# Side-chain changes in a nanobody against a bacterial DUF4398 protein

The target is a bacterial DUF4398 domain-containing protein.

Target sequence: MDRLVALAVVAVSLGACGGMSREAARREVQQLTVLYQENRPKFVVQKQEMIQAKSCERATALRAAADELVKEAAMSPSKDDTLTLVQMELNQAAKECRAK

Starting nanobody sequence, numbered sequentially rather than by an antibody scheme: EVQLAESGGGLVEPGGSLRLSCAASGRTFSVDYMGWGRQAPGKQRELVATISNDGRRIYVDSVKGRFTISRDNAKNTVYLQMNSLKPEDTAVYYCNAFGFGESPDDPDSWGQGTQVTVSS

Predicted structure:
Amino acid sequence: MDRLVALAVVAVSLGACGGMSREAARREVQQLTVLYQENRPKFVVQKQEMIQAKSCERATALRAAADELVKEAAMSPSKDDTLTLVQMELNQAAKECRAK
Amino acid sequence: EVQLAESGGGLVEPGGSLRLSCAASGRTFSVDYMGWGRQAPGKQRELVATISNDGRRIYVDSVKGRFTISRDNAKNTVYLQMNSLKPEDTAVYYCNAFGFGESPDDPDSWGQGTQVTVSS
């Protein structure tokens, strides 16, 4: 049931406006950060799928959201090293997607 | 555009040490992070270590305690001290530079890389 709900949310987001909202992008970056720490090979696969599928608007939105979250984390005493690594990975993905 | 030049690779026995250097030139005033990635044969490129312009160091778990990244901002140069090297560290090591707010259309600056080979 949770997998069907996740798929329906993704389908609605893609079909509604063709772009990703700022708040949805921020939530996805947080999920990707957990994935990076818990299962880096799966993170790498999802990154490559985004590049190969030419989901460049999504990659750009995720990069922008990661930039915001890193800035917010730098203003607190609790820095997030994994989030910073994810920011760098998403920056690469956005650039690689557009280079094609 | 940032130009990057890596050096310091070589062949070393397990347990040995190497120090990599990466000199950056060109438009460096907007660079927020410099770092190292590596790519072993048949594998995807992975991040290894990064350092911010104010000296914050971040390492992936597989190299923590063995590798040390450092930066000389006056020279725009980044170093990677690699100790206790293992055969699984064998890879081409690439330097990278990232700027906050850079255009997504700008290509990343990568050198040709420097080969590190750890074998007896």

All structures and effects come from comparing computationally predicted interfaces, and none is measured.

## Y33V and I58K

The starting design is the first reference. Its Y33 (CDR1) packs against target T84 and M88, and its I58 (CDR2) against target D81, T84 and L85. With Y33V and I58K, the candidate ranks worse and is dropped. It has no reliable placement, so lost nonpolar packing is only a plausible cause.

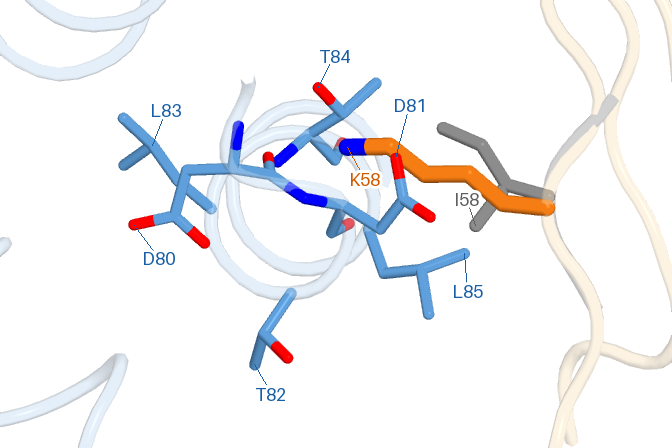
I58K on the reference pose near target D81, T84 and L85, with the old side chain gray, the new one orange and target residues blue. In every panel, a dashed line is a polar contact in that particular model; the text follows the consensus of the predictions, so the two can differ.

## Y33H and F100I

Y33H alters the ring lying against target T84 and M88, while F100I replaces a CDR3 contact with target K71. Predicted binding is about the same, and the reference stays. H33 retains the M88 contact and I100 has no steady partner, suggesting that the K71 contact contributes little.

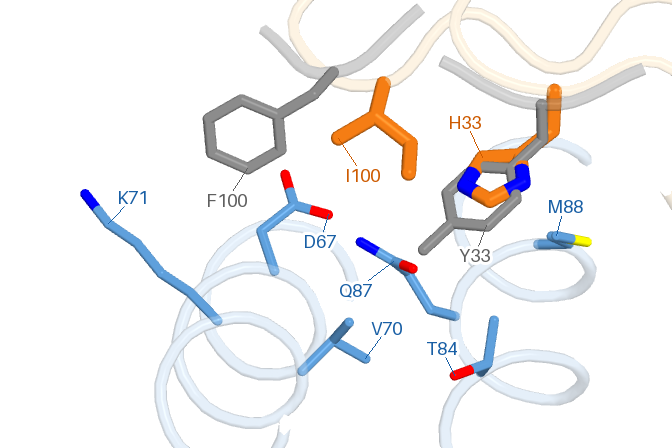
Y33H and F100I with target K71, T84 and M88.

## F98T and F100I

F98T and F100I remove the CDR3 rings that meet target N91 and K71, respectively. The candidate ranks about level with the reference and is not kept. T98 only grazes N91 and I100 makes no lasting contact, but a new salt bridge from binder E102 to target R63 may compensate.

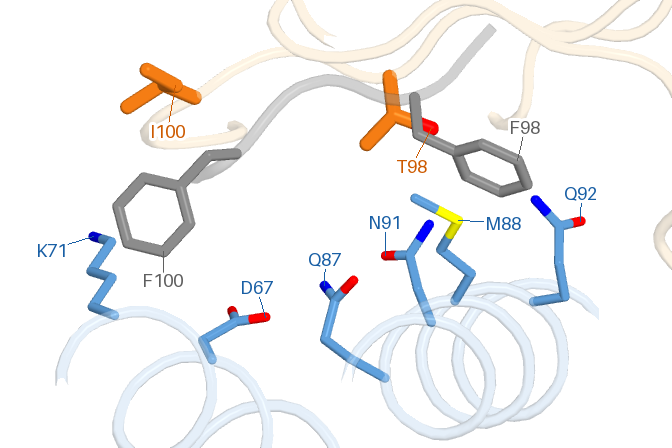
F98T and F100I with target K71, M88 and N91.

## F100R and P104Y

F100R replaces the ring on target K71, and P104Y replaces a CDR3 proline resting on target R63. The predicted effect is negative, so neither is retained. No dependable pose emerges. Arginine may be unwelcome beside K71, or the loop may need the rigidity of proline.

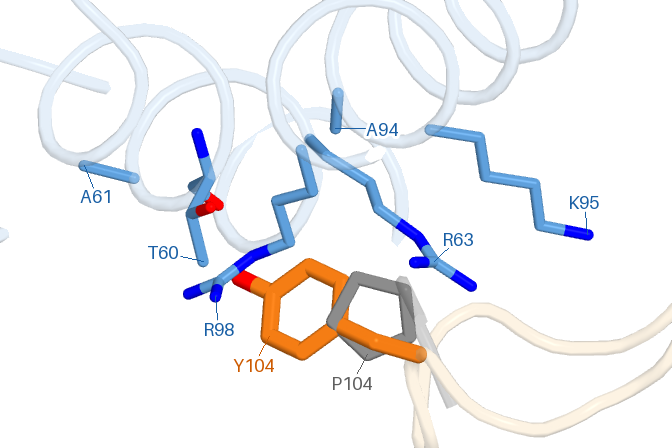
P104Y on the reference pose near target R63, K95 and R98.

## F98M and D106W

In CDR3, F98M changes the residue lying on target N91, and D106W changes one that only brushes target K95. The candidate is predicted to bind more tightly and becomes the reference.

M98 packs against target M88, and W106 has a backbone hydrogen bond with K95. Binder F100 now meets target M88 and N91, while the charge of binder R56 no longer sits close to target K79. Flexible methionine may let the loop settle against the helix, although the two changes cannot be credited separately.

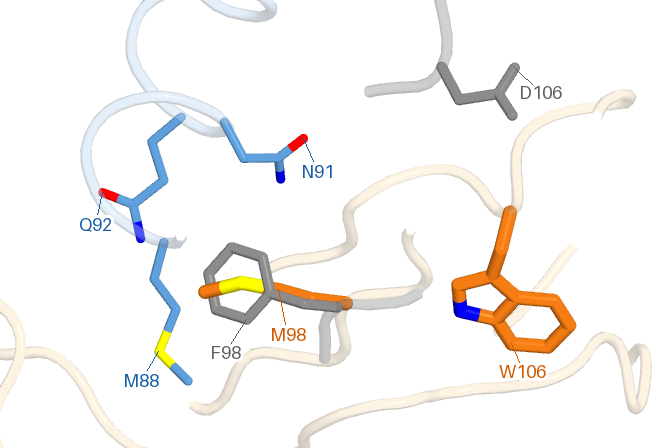
F98M and D106W with target M88, N91 and Q92.

## M98F, G99I and D108N

M98F restores a ring where methionine meets target M88, and G99I adds bulk at a faint contact with target R63. D108N neutralizes a CDR3 residue that packs and forms a salt bridge with target K95. The modelled interaction gets weaker, and the reference stands. The pose is uncertain, but crowding of the loop is one possible reason.

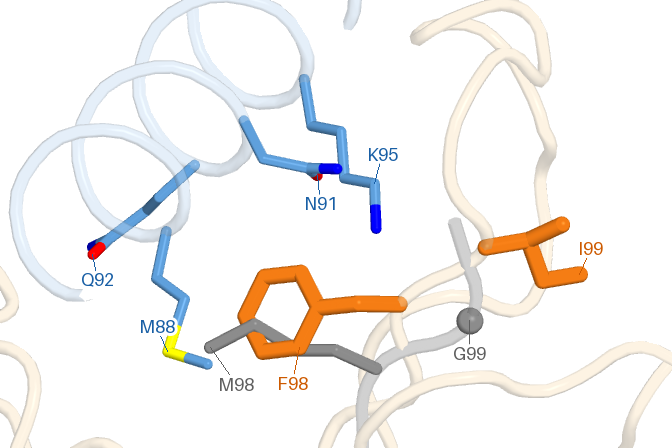
M98F and G99I with target M88, N91, Q92 and K95.

## M98R, F100L and D108E

M98R puts a charge at the contact with target M88, F100L removes the ring on target Q87, M88 and N91, and D108E lengthens the acid paired with target K95. The candidate ranks far worse and is discarded. It cannot be placed with confidence. Disrupted nonpolar packing around M88 could account for the loss.

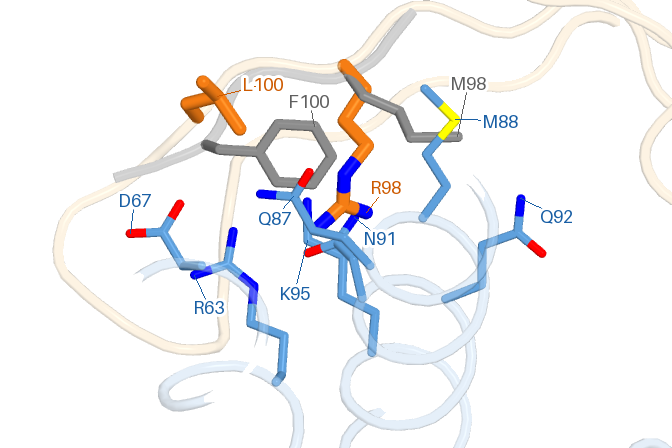
F100L and M98R on the reference pose near target Q87, M88 and N91.

## R56S and D108T

Binder R56 (CDR2) lies along target K79 and forms a salt bridge with target D81, while binder D108 pairs with target K95. After R56S and D108T, predicted binding is much weaker, and neither is kept. No trustworthy pose remains, perhaps because salt bridges at both ends of the site disappear together.

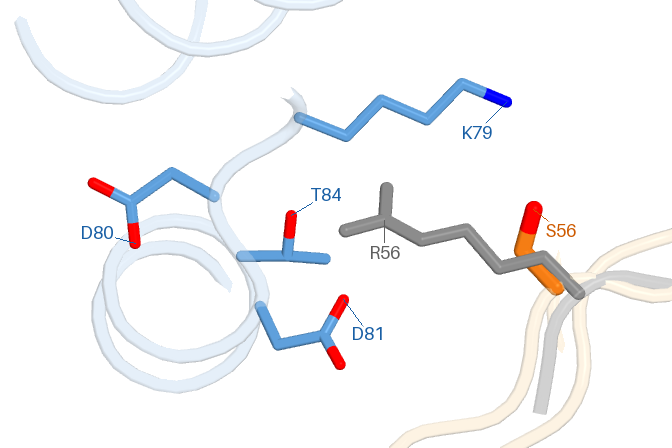
R56S on the reference pose near target K79, D81 and T84.

## Y33K and I58T

Y33K replaces the ring on target T84 and M88, and I58T puts a smaller, polar residue at the contact with target D81, T84 and L85. The candidate ranks worse and is set aside.

K33 keeps both contacts and adds a hydrogen bond to target Q87, but T58 loses T84. Binder F100 also leaves target Q87, M88 and N91. This lost packing probably outweighs the gains, which include binder L47 meeting L85.

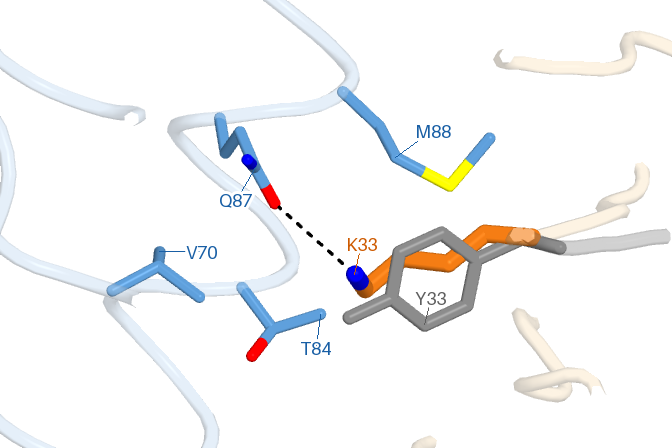
Y33K with target T84, Q87 and M88.

## Y59A and F100Y

Y59A trims a CDR2 residue that scarcely reaches target L85, and F100Y adds a hydroxyl to the ring on target Q87, M88 and N91. The predicted effect is strongly negative, leaving the reference in place. With no reliable pose, the contacts do not explain the loss or assign it to either change.

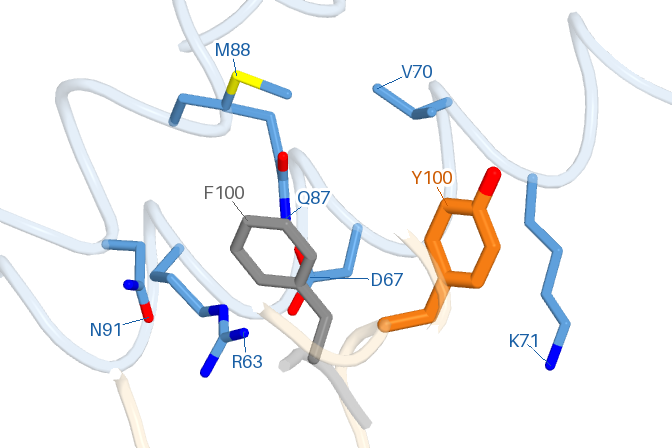
F100Y with target R63, Q87, M88 and N91.

## M98L and F100H

M98L puts a branched side chain at the contact with target M88, and F100H brings a more polar ring to target Q87, M88 and N91. The candidate is predicted to bind far more weakly and is dropped. Its placement is unresolved. The pair may fit this surface less well than methionine and phenylalanine.

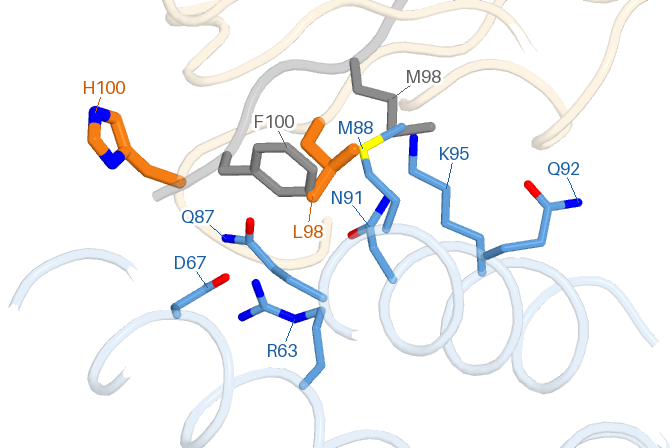
F100H and M98L with target Q87, M88 and N91.

## Y59E and G99R

Y59E and G99R introduce charges at marginal contacts with target L85 and R63, respectively. The predicted effect is neutral, and the reference is unchanged. E59 has no steady partner, and R99 only skims target R63, N91 and K95. Binder D61 gains a hydrogen bond to target Q37 as binder W106 loses its bond with K95, so gains and losses may cancel.

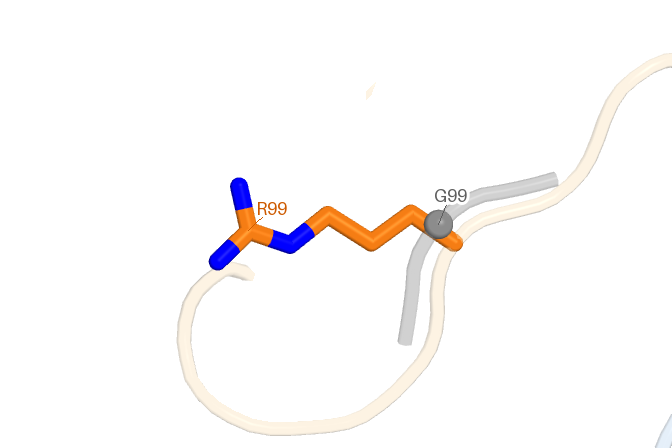
G99R, with no target residue near enough to be drawn.

## Y59A and G101E

Y59A shortens the residue grazing target L85, and G101E adds an acid where CDR3 lightly touches target R63. The modelled interaction gets stronger, and both changes enter the reference.

A59 still only grazes L85, and E101 just reaches target R63 and K95. The gains lie elsewhere: binder V60 packs against target R40, binder D61 hydrogen-bonds to target Q37, and binder M98 meets target N91. A small reseating of the nanobody, perhaps aided by an acid near basic residues, may explain the result.

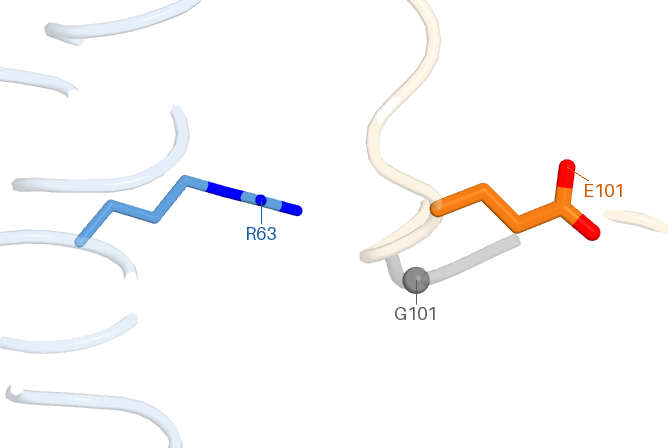
G101E near target R63, with the earlier binder laid onto the new pose.

## Y33I and T50M

Y33I removes the ring on target T84 and M88, while T50M enlarges a CDR2 residue that also contacts M88. The candidate ranks far worse and is not retained. No pose is well supported. Reshaping both neighbors of M88 may spoil the fit around it.

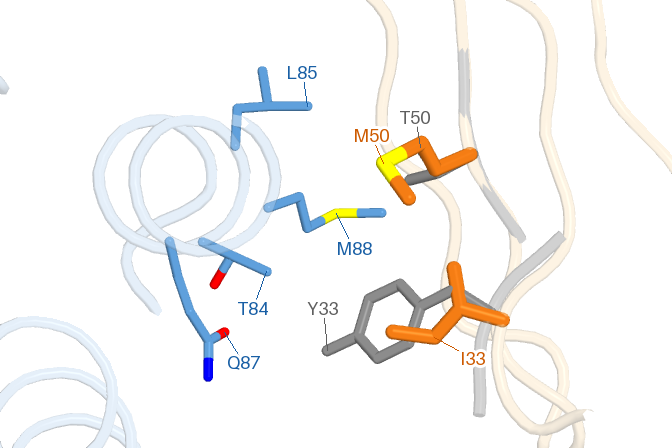
Y33I and T50M on the reference pose near target T84 and M88.

## Y33F, I58A and F100L

Y33F removes the hydroxyl from the ring on target T84 and M88, and I58A trims the contact with target D81, T84 and L85. F100L replaces a residue that packs against target Q87, M88 and N91 and has a backbone hydrogen bond with target R63. Predicted binding is weaker, and the reference holds.

F33 keeps its packing, but A58 loses L85 and L100 makes only glancing contacts. Binder R56 also loses its bonds to D81 and T84, and binder G99 its backbone bond to N91. The smaller side chains may loosen both CDR2 and CDR3.

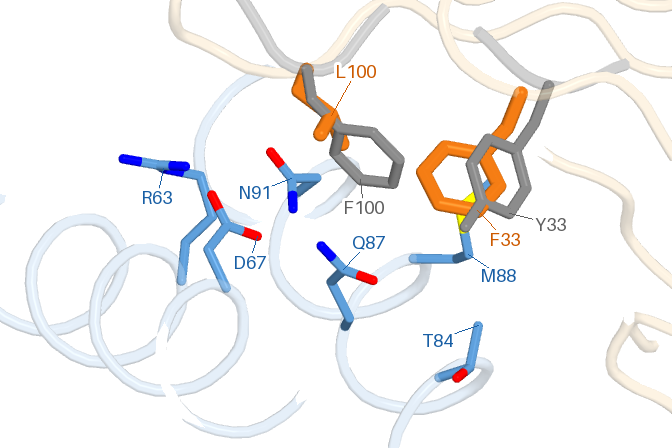
F100L and Y33F with target T84, Q87, M88 and N91.

## Y33E and P107A

Y33E places an acid at the contact with target T84 and M88, and P107A replaces a CDR3 proline that hardly reaches target K95. The modelled interaction gets much weaker, so both are discarded. The complex is poorly defined. Glutamate probably suits nonpolar M88 badly, though a looser loop could contribute.

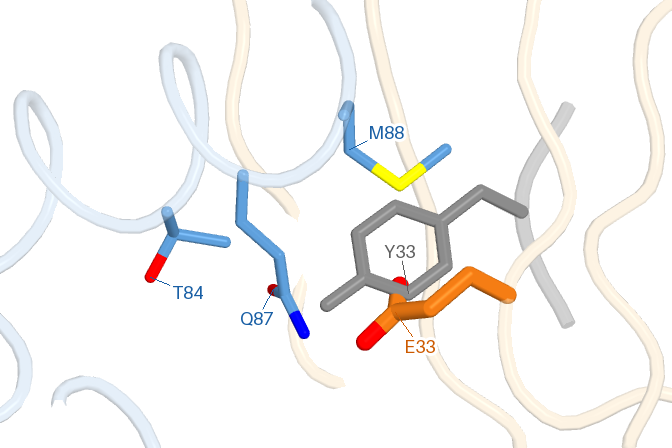
Y33E with target T84, Q87 and M88.

## T50L, P107Y and D108W

T50L adds bulk against target M88, while P107Y and D108W put large rings at a light and a closer contact with target K95. The predicted effect is large and negative, and the reference stays. No convincing pose is found, with crowding at either site a possible cause.

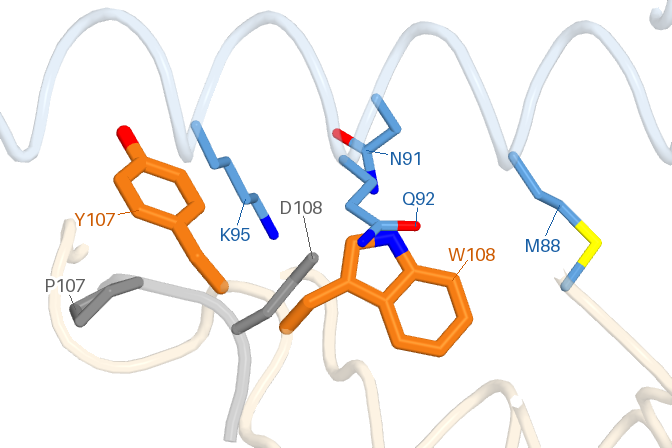
D108W and P107Y on the reference pose near target Q92 and K95.

## F29G, F100Y and D108N

F29G removes a CDR1 ring with no steady target contact. F100Y alters the residue lying on target Q87, M88 and N91 and sharing a backbone bond with target R63. D108N neutralizes the one resting on target K95. The candidate ranks better and becomes the reference.

G29 remains without a partner, Y100 packs against Q87, and N108 stays on K95. Binder M98 now reaches K95, and binder E101 packs and forms a salt bridge with R63, which may explain the gain. F100Y and D108N each appear in earlier candidates that rank worse, so their effects may depend on the surrounding sequence.

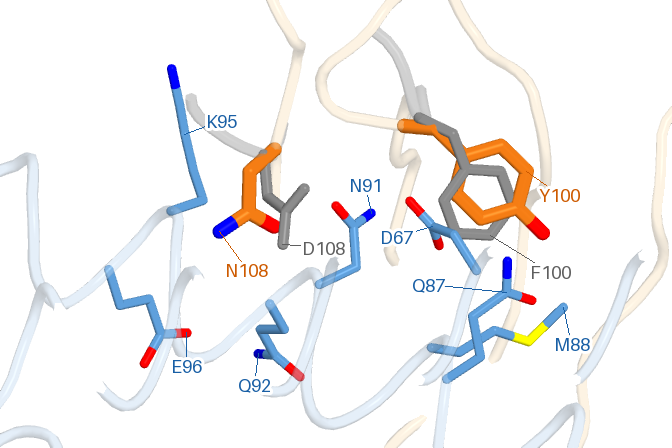
F100Y and D108N with target Q87, N91 and K95.

## R56K and E102D

R56K replaces an arginine that packs against target K79 and T84, pairs with target D81 and hydrogen-bonds to T84. E102D shortens a CDR3 acid paired with target R63 and close to target D67. Predicted binding is far weaker, and neither is kept.

K56 only brushes D81, D102 pairs with target R98 instead of R63, and binder W106 loses its packing on R98. Both charges are preserved, so reach and hydrogen-bond geometry probably matter.

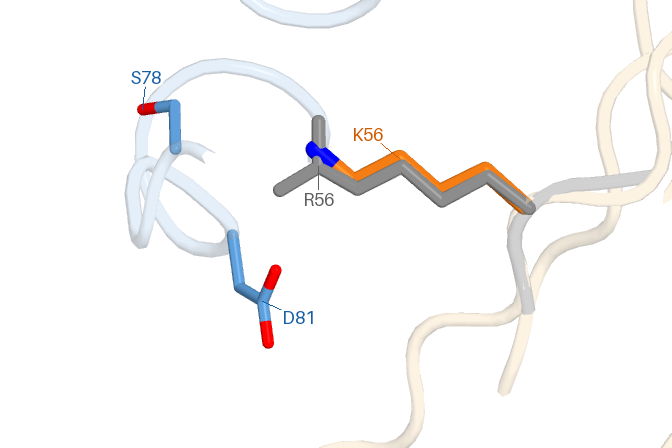
R56K near target S78 and D81, with the earlier binder laid onto the new pose.

## F29G, Y59A, F98M, F100Y, G101E, D106W and D108N together

The best design carries these changes and ranks far better than the start, with a moderately confident predicted interface.

Final nanobody sequence: EVQLAESGGGLVEPGGSLRLSCAASGRTGSVDYMGWGRQAPGKQRELVATISNDGRRIAVDSVKGRFTISRDNAKNTVYLQMNSLKPEDTAVYYCNAMGYEESPDWPNSWGQGTQVTVSS

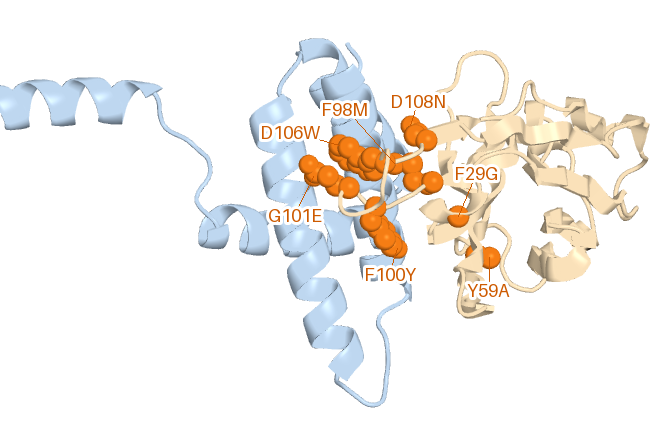
The final complex, with the target pale blue, the binder pale orange and side chains that differ from the start as orange spheres.

## What the predictions favor

The predictions favor close packing along the target helix from T84 to R98. Binder Y33 and T50 surround target M88, while binder L47 and I58 cover target L85. A ring at 33, a small residue at 50 and a sizeable nonpolar one at 58 appear to suit this surface. In CDR3, flexible M98 and aromatic Y100 and W106 follow the helix, and Y33, W106 and the G99 backbone hydrogen-bond to target N91.

Around this core, long side chains of complementary charge are favored: binder R56 for target D81, binder E101 for target R63 and R98, and binder E102 for R63. The framework extends the interface, with Q44 on target V44 and Q48, E46 and V60 on target R40, and D61 bonded to target Q37.

Candidates rank worse when they carry charged or aliphatic residues at binder position 33, extra bulk at 50, smaller or charged residues at 58, or a replacement for R56. At 108, aspartate and the similarly sized asparagine are the only residues found in favored designs. Because every candidate combines changes, these preferences are inferences and may hold only alongside the neighboring residues.